Side-chain swaps in a minibinder against a family 32 glycosyltransferase

The target was a family 32 glycosyltransferase from Bacteroidales, possibly one domain of a longer protein.

Target sequence: MAIPKIIHQVWEGRTEPCMPTRLQILARTWREQNPDWEYHLWNGEEMDELVEKHFPEYLSMYRSFPYNVQRWDTIRYMILYVYGGVYTDLDTECFKPIEPLLEDVMIGFGEEPPEHNFNSSMSTLIGNAFMVSEPRCGGWIDILKEITDAMLRDYPAQKVMHTTGPLMISRIFNTLKKRYKVTLFPYSKVTPVTKDDMGSYIYQGETASFHEKIKEAYCSHYFFGSWGTNFSFYN

Starting binder sequence: MLMLIEAIKFFSAEEKEQLIPIMFASVERKYERVKEVAENIDEDGDDGEEYEESKDELQDAIALLFILKSRLRAKEEQ

Predicted complex (target, then binder):
């Protein structure tokens, strides 16, 4: 079975109805570089309907998440289970057609740069800003079960990352690899720019350094996310 | 909102290159503005709305700069 040619992005649109210009600009790059692909920007009503129709057993958890980003993390796994295709965060730039990246892939995740992995007990941090799959891959159900279990635990810090985000995925990644055909895209191809690089580019204006970082990349994540990130890469 | 991005499609590589220092100067000015607003919060009793707006403007300018840089790089590889 092949990965469907559809790009999924999410903007709930309830607390902030207007998508910021920076995200609109970046999101457009995906359609421009993949003009023959379907594109779906999911709103809050569509997200609710998906959970109600396809995941009624998770509806209570979905509605009760204390942080909006937990809902936005969870829905992307559900979207990929139902429809397959490619999920990307809105703060990502697409540099070129992504179809070649998807050859012989059943379910795929992006490696984050080693600079982002501060946990010595993990070999690498598995990102959730770029994910792909065939429809109905059981790995997404395993992820939803792990979210349920994680919500029962007490995490004193980084609750979102540990419950619904990259730390949660990283925690079960070896189990996923044993059970499914899992592809891990190198960070040089899908997450070439680090948070520290963002600060360097702003201060130093280094075009050559940016060019070198993205030379093998299909896309890049710029970490403009609304959760906890404001001005950190300038300080 | 996206008029500059649409207009850039019609720019030559040389015209795009000339925009880089202009856009970088814009990013620098917005960064200095964020610093100035942050330093004045305690003095003026600012409610932080100006601070959040200044950060949004900076991030918008950064996104434009990165797109311009990446599109120029793609041309060089061809």
């Amino acid at each position: 079975m092949a990965i469907p040619k559809i790009i999924h992005q999410v903007w709930e649109g309830r607390t902030e109805p207007c998508m910021p210009t920076r995200l609109q600009i970046l999101a457009r790059t995906w359609r421009e570089q993949n003009p023959d692909w379907e594109y779906h920007l999911w709103n809050g009503e569509e997200m609710d309907e998906l959970v109600e129709k396809h995941f009624p057993e998770y509806l209570s958890m979905y509605r009760s998440f204390p942080y909006n980003v937990q809902r936005w993390d969870t829905i992307r796994y559900m979207i990929l289970y139902v429809y397959g295709g490619v999920y990307t965060d809105l703060d990502t730039e697409c540099f070129k057609p992504i179809e070649p990246l998807l050859e012989d892939v059943m379910i795929g995740f992006g490696e984050e740069p080693p600079e982002h992995n501060f946990n010595s007990s993990m070999s690498t941090l598995i990102g959730n800003a770029f994910m792909v799959s065939e429809p109905r891959c059981g790995g997404w159900i395993d992820i939803l079960k792990e979210i349920t279990d994680a919500m029962l635990r007490d995490y004193p810090a980084q609750k979102v990352m540990h419950t619904t985000g990259p730390l949660m995925i990283s925690r079960i990644f070896n189990t996923l690899k044993k059970r499914y055909k899992v592809t891990l895209f190198p960070y040089s191809k899908v997450t070439p720019v680090t948070k520290d690089d963002m600060g360097s580019y702003i201060y130093q204006g280094e075009t050559a350094s940016f060019h070198e970082k993205i030379k093998e990349a299909y896309c890049s994540h710029y970490f403009f996310g609304s959760w906890g990130t404001n001005f950190s890469f300038y300080n | 909102m996206l008029m500059l991005i649409e207009a850039i499609k019609f720019f030559s590589a040389e015209e795009k290159e000339q925009l880089i220092p202009i856009m970088f100067a814009s990013v620098e000015r917005k960064y200095e503005r964020v610093k100035e607003v942050a330093e004045n919060i305690d003095e003026d009793g600012d409610d932080g709305e100006e601070y959040e707006e200044s950060k949004d403007e900076l991030q918008d300018a950064i996104a434009l700069l990165f797109i311009l840089k990446s599109r120029l790089r793609a041309k060089e590889e061809q």

All structures and changes in binding described here were predicted by computation, and none was measured.

In the first trial, R73L in the binder was expected to leave affinity for the target about the same. The model could not place the binder reliably with either arginine or leucine at this position in its third helix, so there were no contacts to compare. The starting design remained the baseline, the best design so far.

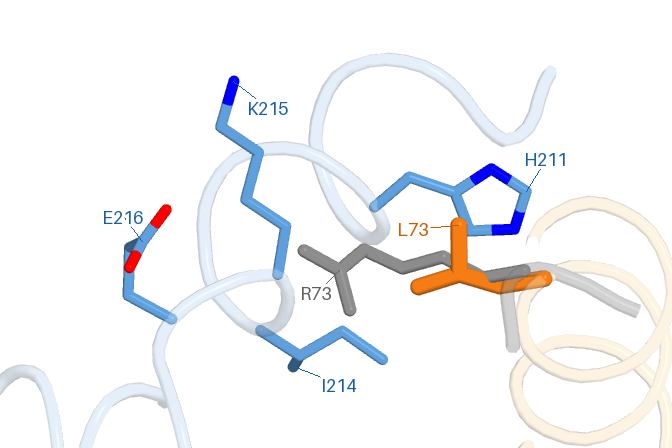
R73L near the target's His211, Ile214, Lys215 and Glu216, with the old side chain gray, the new one orange and target residues blue. Each close-up shows one of several predicted models, with close polar atoms joined by dashes; a bond that most other predictions lack is treated as absent in the text.

According to the structural model, M1L, Q59M and A63V together increased binding, and a defined complex emerged. In the third helix, the binder's Met59 lay against the target's Arg22 and Trp227, and its Val63 against Arg22 and Phe224. Leu1, at the binder's tip, only grazed the target's Thr21. Greater nonpolar bulk plausibly suited the aromatic rings and the hydrocarbon stem of the arginine, though no single swap could be credited. All three entered the baseline.

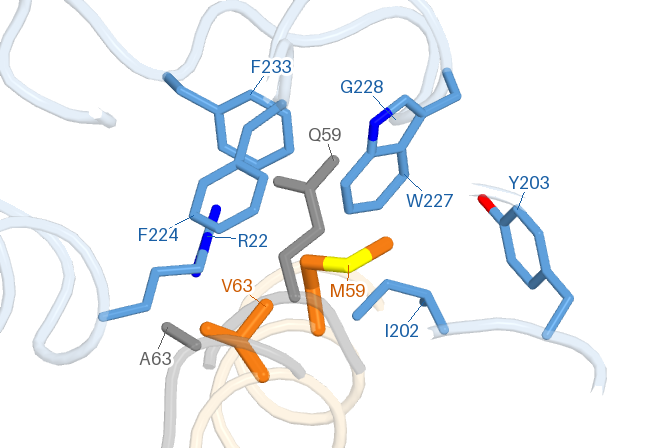
Q59M and A63V among the target's Arg22, Ile202, Tyr203, Phe224 and Trp227.

The variant carrying L2Y, L64M and R73M showed poorer predicted binding and no longer had a dependable placement. In the baseline, Leu2 of the first helix had rested on the target's Gln24, Leu64 on its Ile25, and Arg73 on its Ala208 and His211. Any of these fits might have been disturbed, and the swaps were dropped.

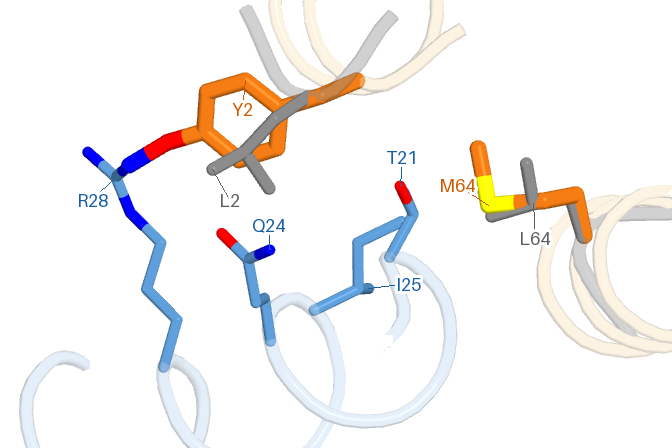
L2Y and L64M beside the target's Thr21, Gln24, Ile25 and Arg28.

The next trial introduced D60W, and computed affinity worsened sharply. The binder's Asp60, in the third helix, had touched the target's Thr21 and Arg22, forming both a salt bridge with Arg22 and a hydrogen bond to its backbone. Tryptophan is much larger and has no carboxylate to do either job, which probably explains why no reliable complex remained. Aspartate was kept.

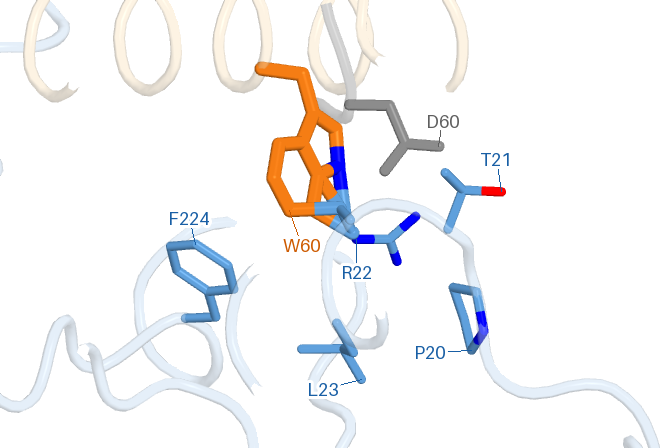
D60W beside the target's Pro20, Thr21, Arg22 and Leu23.

With D56E, F66Y and R71K in the binder's third helix, the complex was predicted to form far less readily, and its arrangement became uncertain. The binder's Asp56 and Arg71 had made salt bridges with the target's Arg22 and Glu93, respectively. Its Phe66 had nestled among the target's Met198, Tyr201, Ile202, Thr207, Phe210 and Tyr222. The swaps preserved charge and aromatic character, so side-chain reach or the added hydroxyl may have mattered. None was retained.

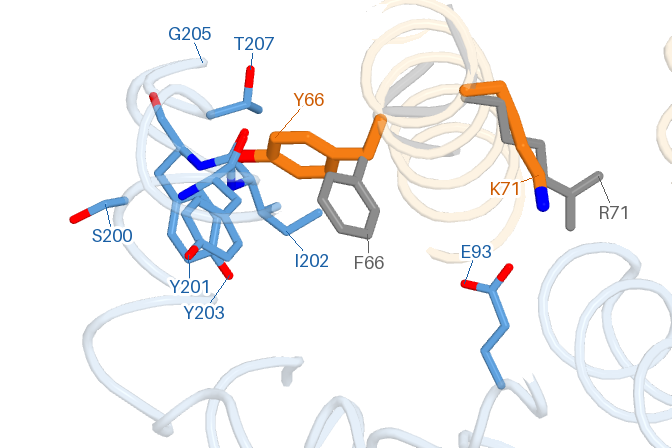
F66Y and R71K laid onto the earlier design's pose, with the target's Glu93, Tyr201, Ile202 and Thr207.

L58F in the binder was expected to raise affinity. Leu58, in the third helix, had made no lasting contact, whereas phenylalanine met the target's Tyr203, Phe231 and Tyr234. The larger, flat side chain apparently reached aromatic rings that leucine could not. The binder's second helix also engaged Tyr234, through packing by Val27 and Glu28 and a hydrogen bond from Glu28. Although the binder's Asp60 lost its packing against the target's Arg22, this variant became the baseline.

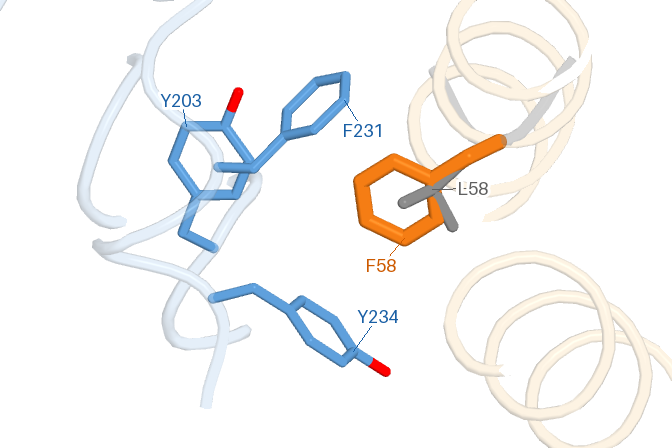
L58F with the target's Tyr203, Phe231 and Tyr234.

In the structural model, E52M decreased binding. Neither glutamate nor methionine at this third-helix position touched the target consistently, so local contacts did not explain the result. Elsewhere, the binder's Val27 parted from the target's Tyr234, and its Met59 from Phe231. The baseline kept Glu52.

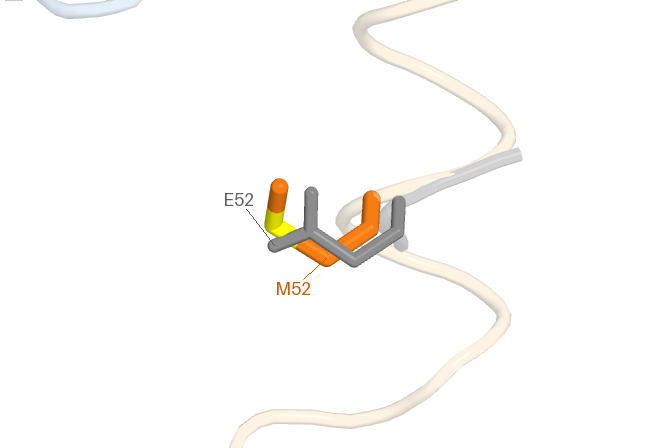
E52M, with no target residue close enough to be drawn.

The variant combining D56E, L64W and E77Q showed much poorer predicted binding, with no trustworthy placement. The binder's Asp56 had paired with the target's Arg22 while lying near the like-charged Glu16. Its Leu64 had contacted the target's Ile25, and its Glu77 the target's His211. Tryptophan may have crowded Ile25, or the longer acid may have fitted badly between the two charges, but these effects could not be separated. All three swaps were discarded.

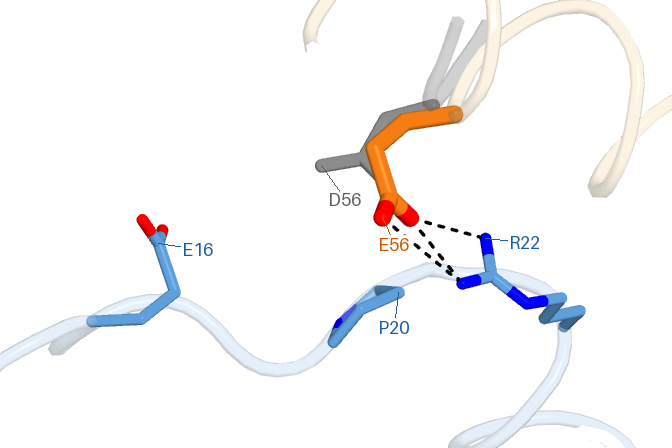
D56E near the target's Glu16, Pro20 and Arg22.

Another trial made the swap I67V, and modelled affinity worsened. Ile67, in the binder's third helix, had only brushed the target's Ile25 and Leu26. Valine did pack against Ile25, but the binder shifted, gaining some contacts while its Val27 and Glu28 lost the target's Tyr234. Even a lightly touching side chain may help set how a helix lies. Isoleucine stayed.

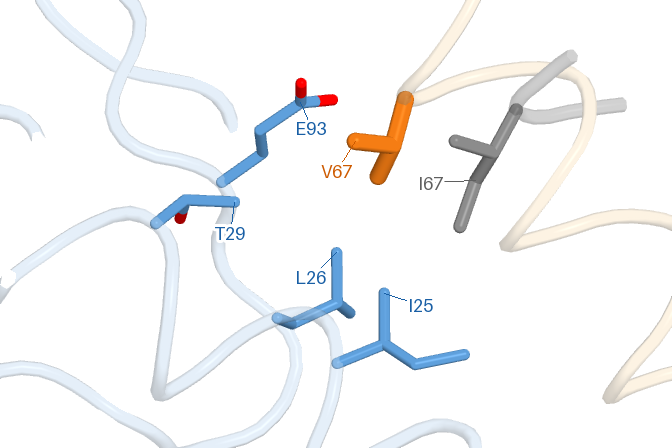
I67V beside the target's Ile25, Leu26, Thr29 and Glu93.

When the binder underwent R73F, the complex was predicted to form less readily. The binder's Arg73 had skimmed the target's Thr207 and Ala208, and phenylalanine settled against His211 instead. The binder moved, and despite new packing elsewhere, its Glu28 lost the target's Tyr234 and its Met59 lost Gly228. The ring's new contact seemed to come at the expense of the wider fit, and the swap was set aside.

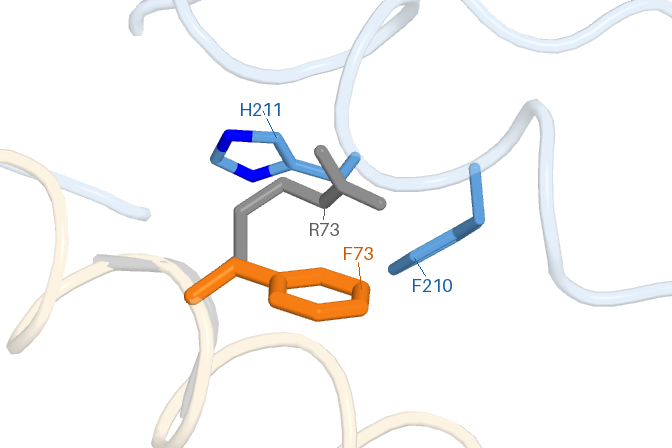
R73F with the target's Phe210 and His211, the old binder laid onto the new pose.

R73N in the binder was expected to leave affinity essentially intact. Asparagine made only glancing contact with the target's Thr207, much as arginine had with Thr207 and Ala208. This suggested that neither positive charge nor length was needed at this position. The baseline was unchanged.

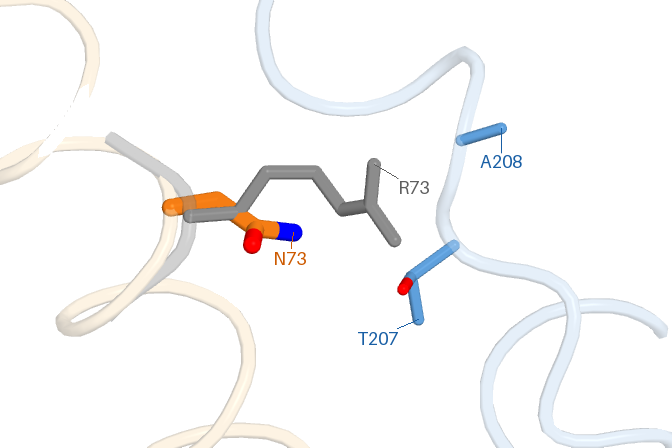
R73N near the target's Thr207 and Ala208.

According to the model, R71T greatly decreased binding. The binder's Arg71 had formed a salt bridge with Glu93, on a strand of the target, whereas the short, neutral threonine found no steady partner. The binder slid into other contacts, and its Val27 and Glu28 came away from the target's Tyr234. The salt bridge probably helped hold the whole binder in position, and arginine was retained.

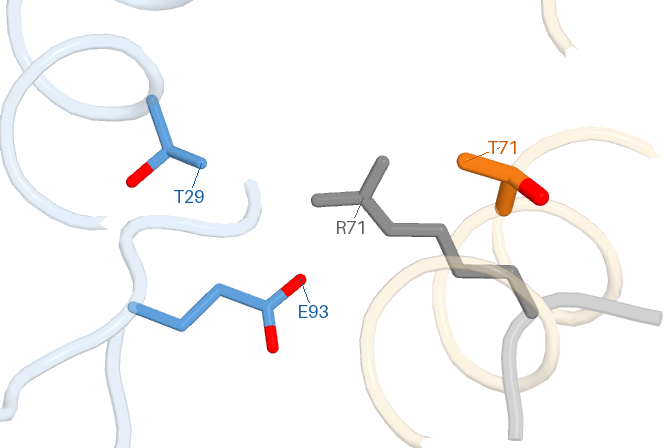
R71T with the target's Thr29 and Glu93.

The variant with E6R, V63T and F66K showed far poorer computed binding and could not be placed with confidence. Glu6, in the binder's first helix, had formed a salt bridge with the target's Arg28, though it also lay near the target's Glu32, and the swap reversed its charge. The other swaps put a hydroxyl where the binder's Val63 had met the target's Arg22 and Phe224, and a charge into the largely hydrophobic site around the binder's Phe66. Each was a plausible cause, and none was carried forward.

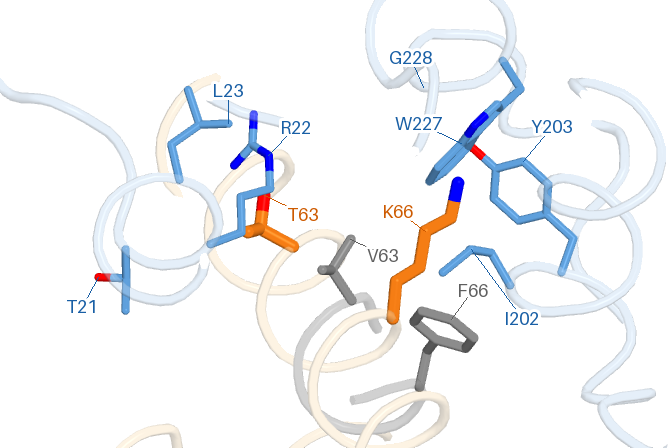
F66K and V63T laid onto the earlier design's pose, with the target's Arg22, Ile202, Tyr203 and Trp227.

R71K was then tried alone, and predicted affinity worsened. The binder's lysine formed a salt bridge with the target's Glu32 in place of Glu93. The binder shifted, and again its Val27 and Glu28 lost the target's Tyr234. Lysine cost less than threonine had, suggesting that positive charge helped but that arginine's reach and broad guanidinium group better suited Glu93. Arg71 stayed in the baseline.

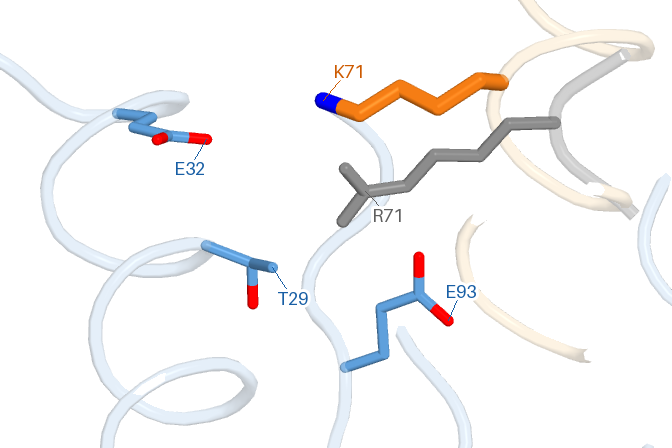
R71K with the target's Thr29, Glu32 and Glu93.

Once the binder underwent I5Y, the complex was predicted to form far more readily. Ile5, in the first helix, had touched the target's Ile25. Tyrosine preserved that contact and extended along the same target helix to Glu32, packing against it and forming a hydrogen bond. A ring tipped with a hydroxyl evidently suited a surface where nonpolar and acidic residues lay side by side.

Elsewhere, the binder's Tyr31, Lys55 and Val63 gained contacts with the target's Phe231, Thr229 and Ile202, respectively, while its Met59 lost Phe231 and its Phe66 lost Tyr222. This variant became the baseline.

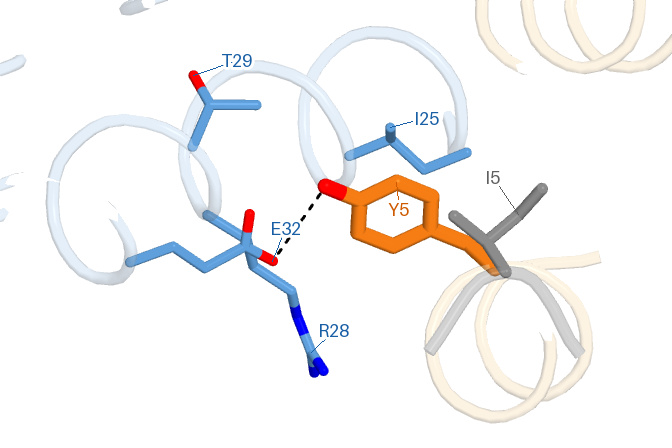
I5Y with the target's Ile25, Arg28, Thr29 and Glu32.

L64S in the binder was expected to lower affinity severely. The binder's Leu64 had covered the target's Ile25, and with small, polar serine the model found no reliable complex. Lost hydrophobic packing and serine's weaker tendency to form a helix were both plausible reasons. The earlier methionine and tryptophan variants had also fared worse, although each carried other swaps. Leucine was kept.

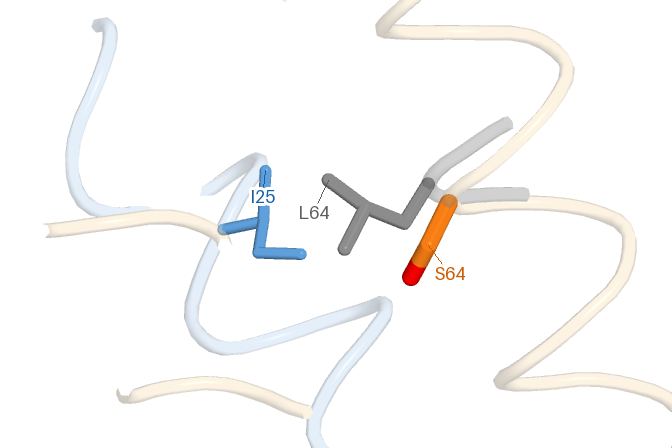
L64S beside the target's Ile25.

In the structural model, F24W left binding about the same. Phe24, in the binder's second helix, had just reached the target's Tyr234, and tryptophan made similarly faint contact with Tyr203. The larger ring apparently found little more to engage, and the baseline stood.

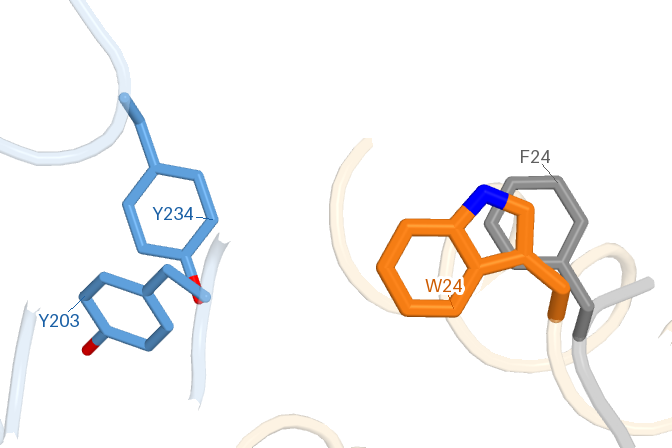
F24W near the target's Tyr203 and Tyr234.

The I67V variant, made this time on the baseline containing Tyr5, showed much poorer predicted binding. The binder's Ile67 had lightly touched the target's Ile25, Leu26 and Glu93, while valine packed against Glu93. The binder again shifted and gained some contacts, but its Val27 lost the target's Tyr234, its Glu28 lost the hydrogen bond to that residue, and its Val34 lost Phe231. The repeated pattern suggested that isoleucine's extra methyl group helped seat the helix. The swap was dropped.

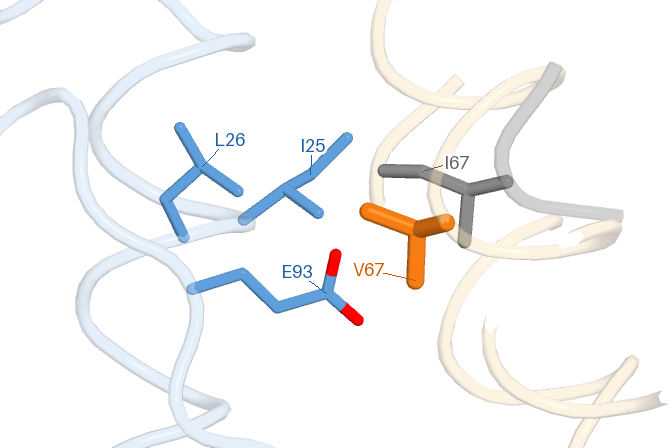
I67V beside the target's Ile25, Leu26 and Glu93.

The best design overall carried M1L, I5Y, L58F, Q59M and A63V. It was predicted to bind far better than the starting design, with a confidently modelled interface.

Final binder sequence: LLMLYEAIKFFSAEEKEQLIPIMFASVERKYERVKEVAENIDEDGDDGEEYEESKDEFMDAIVLLFILKSRLRAKEEQ

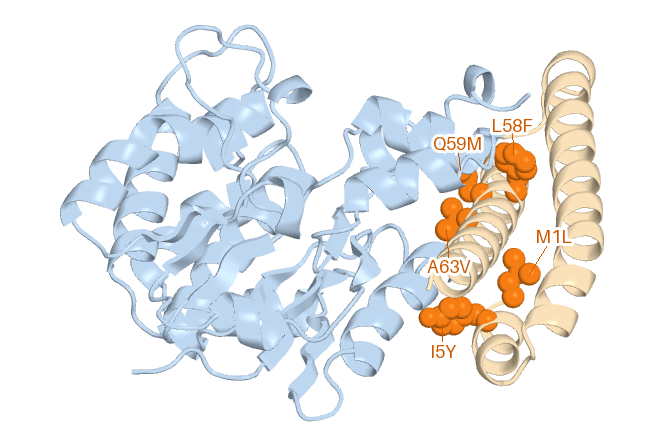
The whole final complex, with the target pale blue, the binder pale orange and side chains that differ from the start as orange spheres.

Against this target, the predictions favored a third helix with a well-fitted hydrophobic face. Single swaps supported an aromatic ring at binder position 58 for the target's Tyr203, Phe231 and Tyr234, leucine at 64 for its Ile25, and isoleucine over valine at 67. The binder's Met59, Ile62, Val63 and Phe66 completed this face against the target's Arg22, Ile202, Tyr203, Phe210, Phe224 and Trp227, though none was tested alone. In the first helix, the predictions strongly favored tyrosine at 5, spanning the target's Ile25 and Glu32.

They also favored precisely placed charges, especially the binder's Asp60 at the target's Arg22 and its Arg71 at Glu93. The binder's Asp56, Glu6 and Lys9 added salt bridges to the target's Arg22, Arg28 and Glu32, respectively. Contact between the second helix and the target's Tyr234 appeared worth preserving, since it diminished in several variants with poorer predicted binding.

The predictions disfavored bulk in place of the binder's Asp60, a small polar residue at 64, and shorter side chains at 67 or 71, even lysine for arginine. Position 24 tolerated tryptophan and position 73 tolerated asparagine, without gain, while phenylalanine at 73 and methionine at 52 were unfavorable. New contacts tended to accompany better predicted binding when they added to the existing fit, and poorer binding when the binder shifted to make them.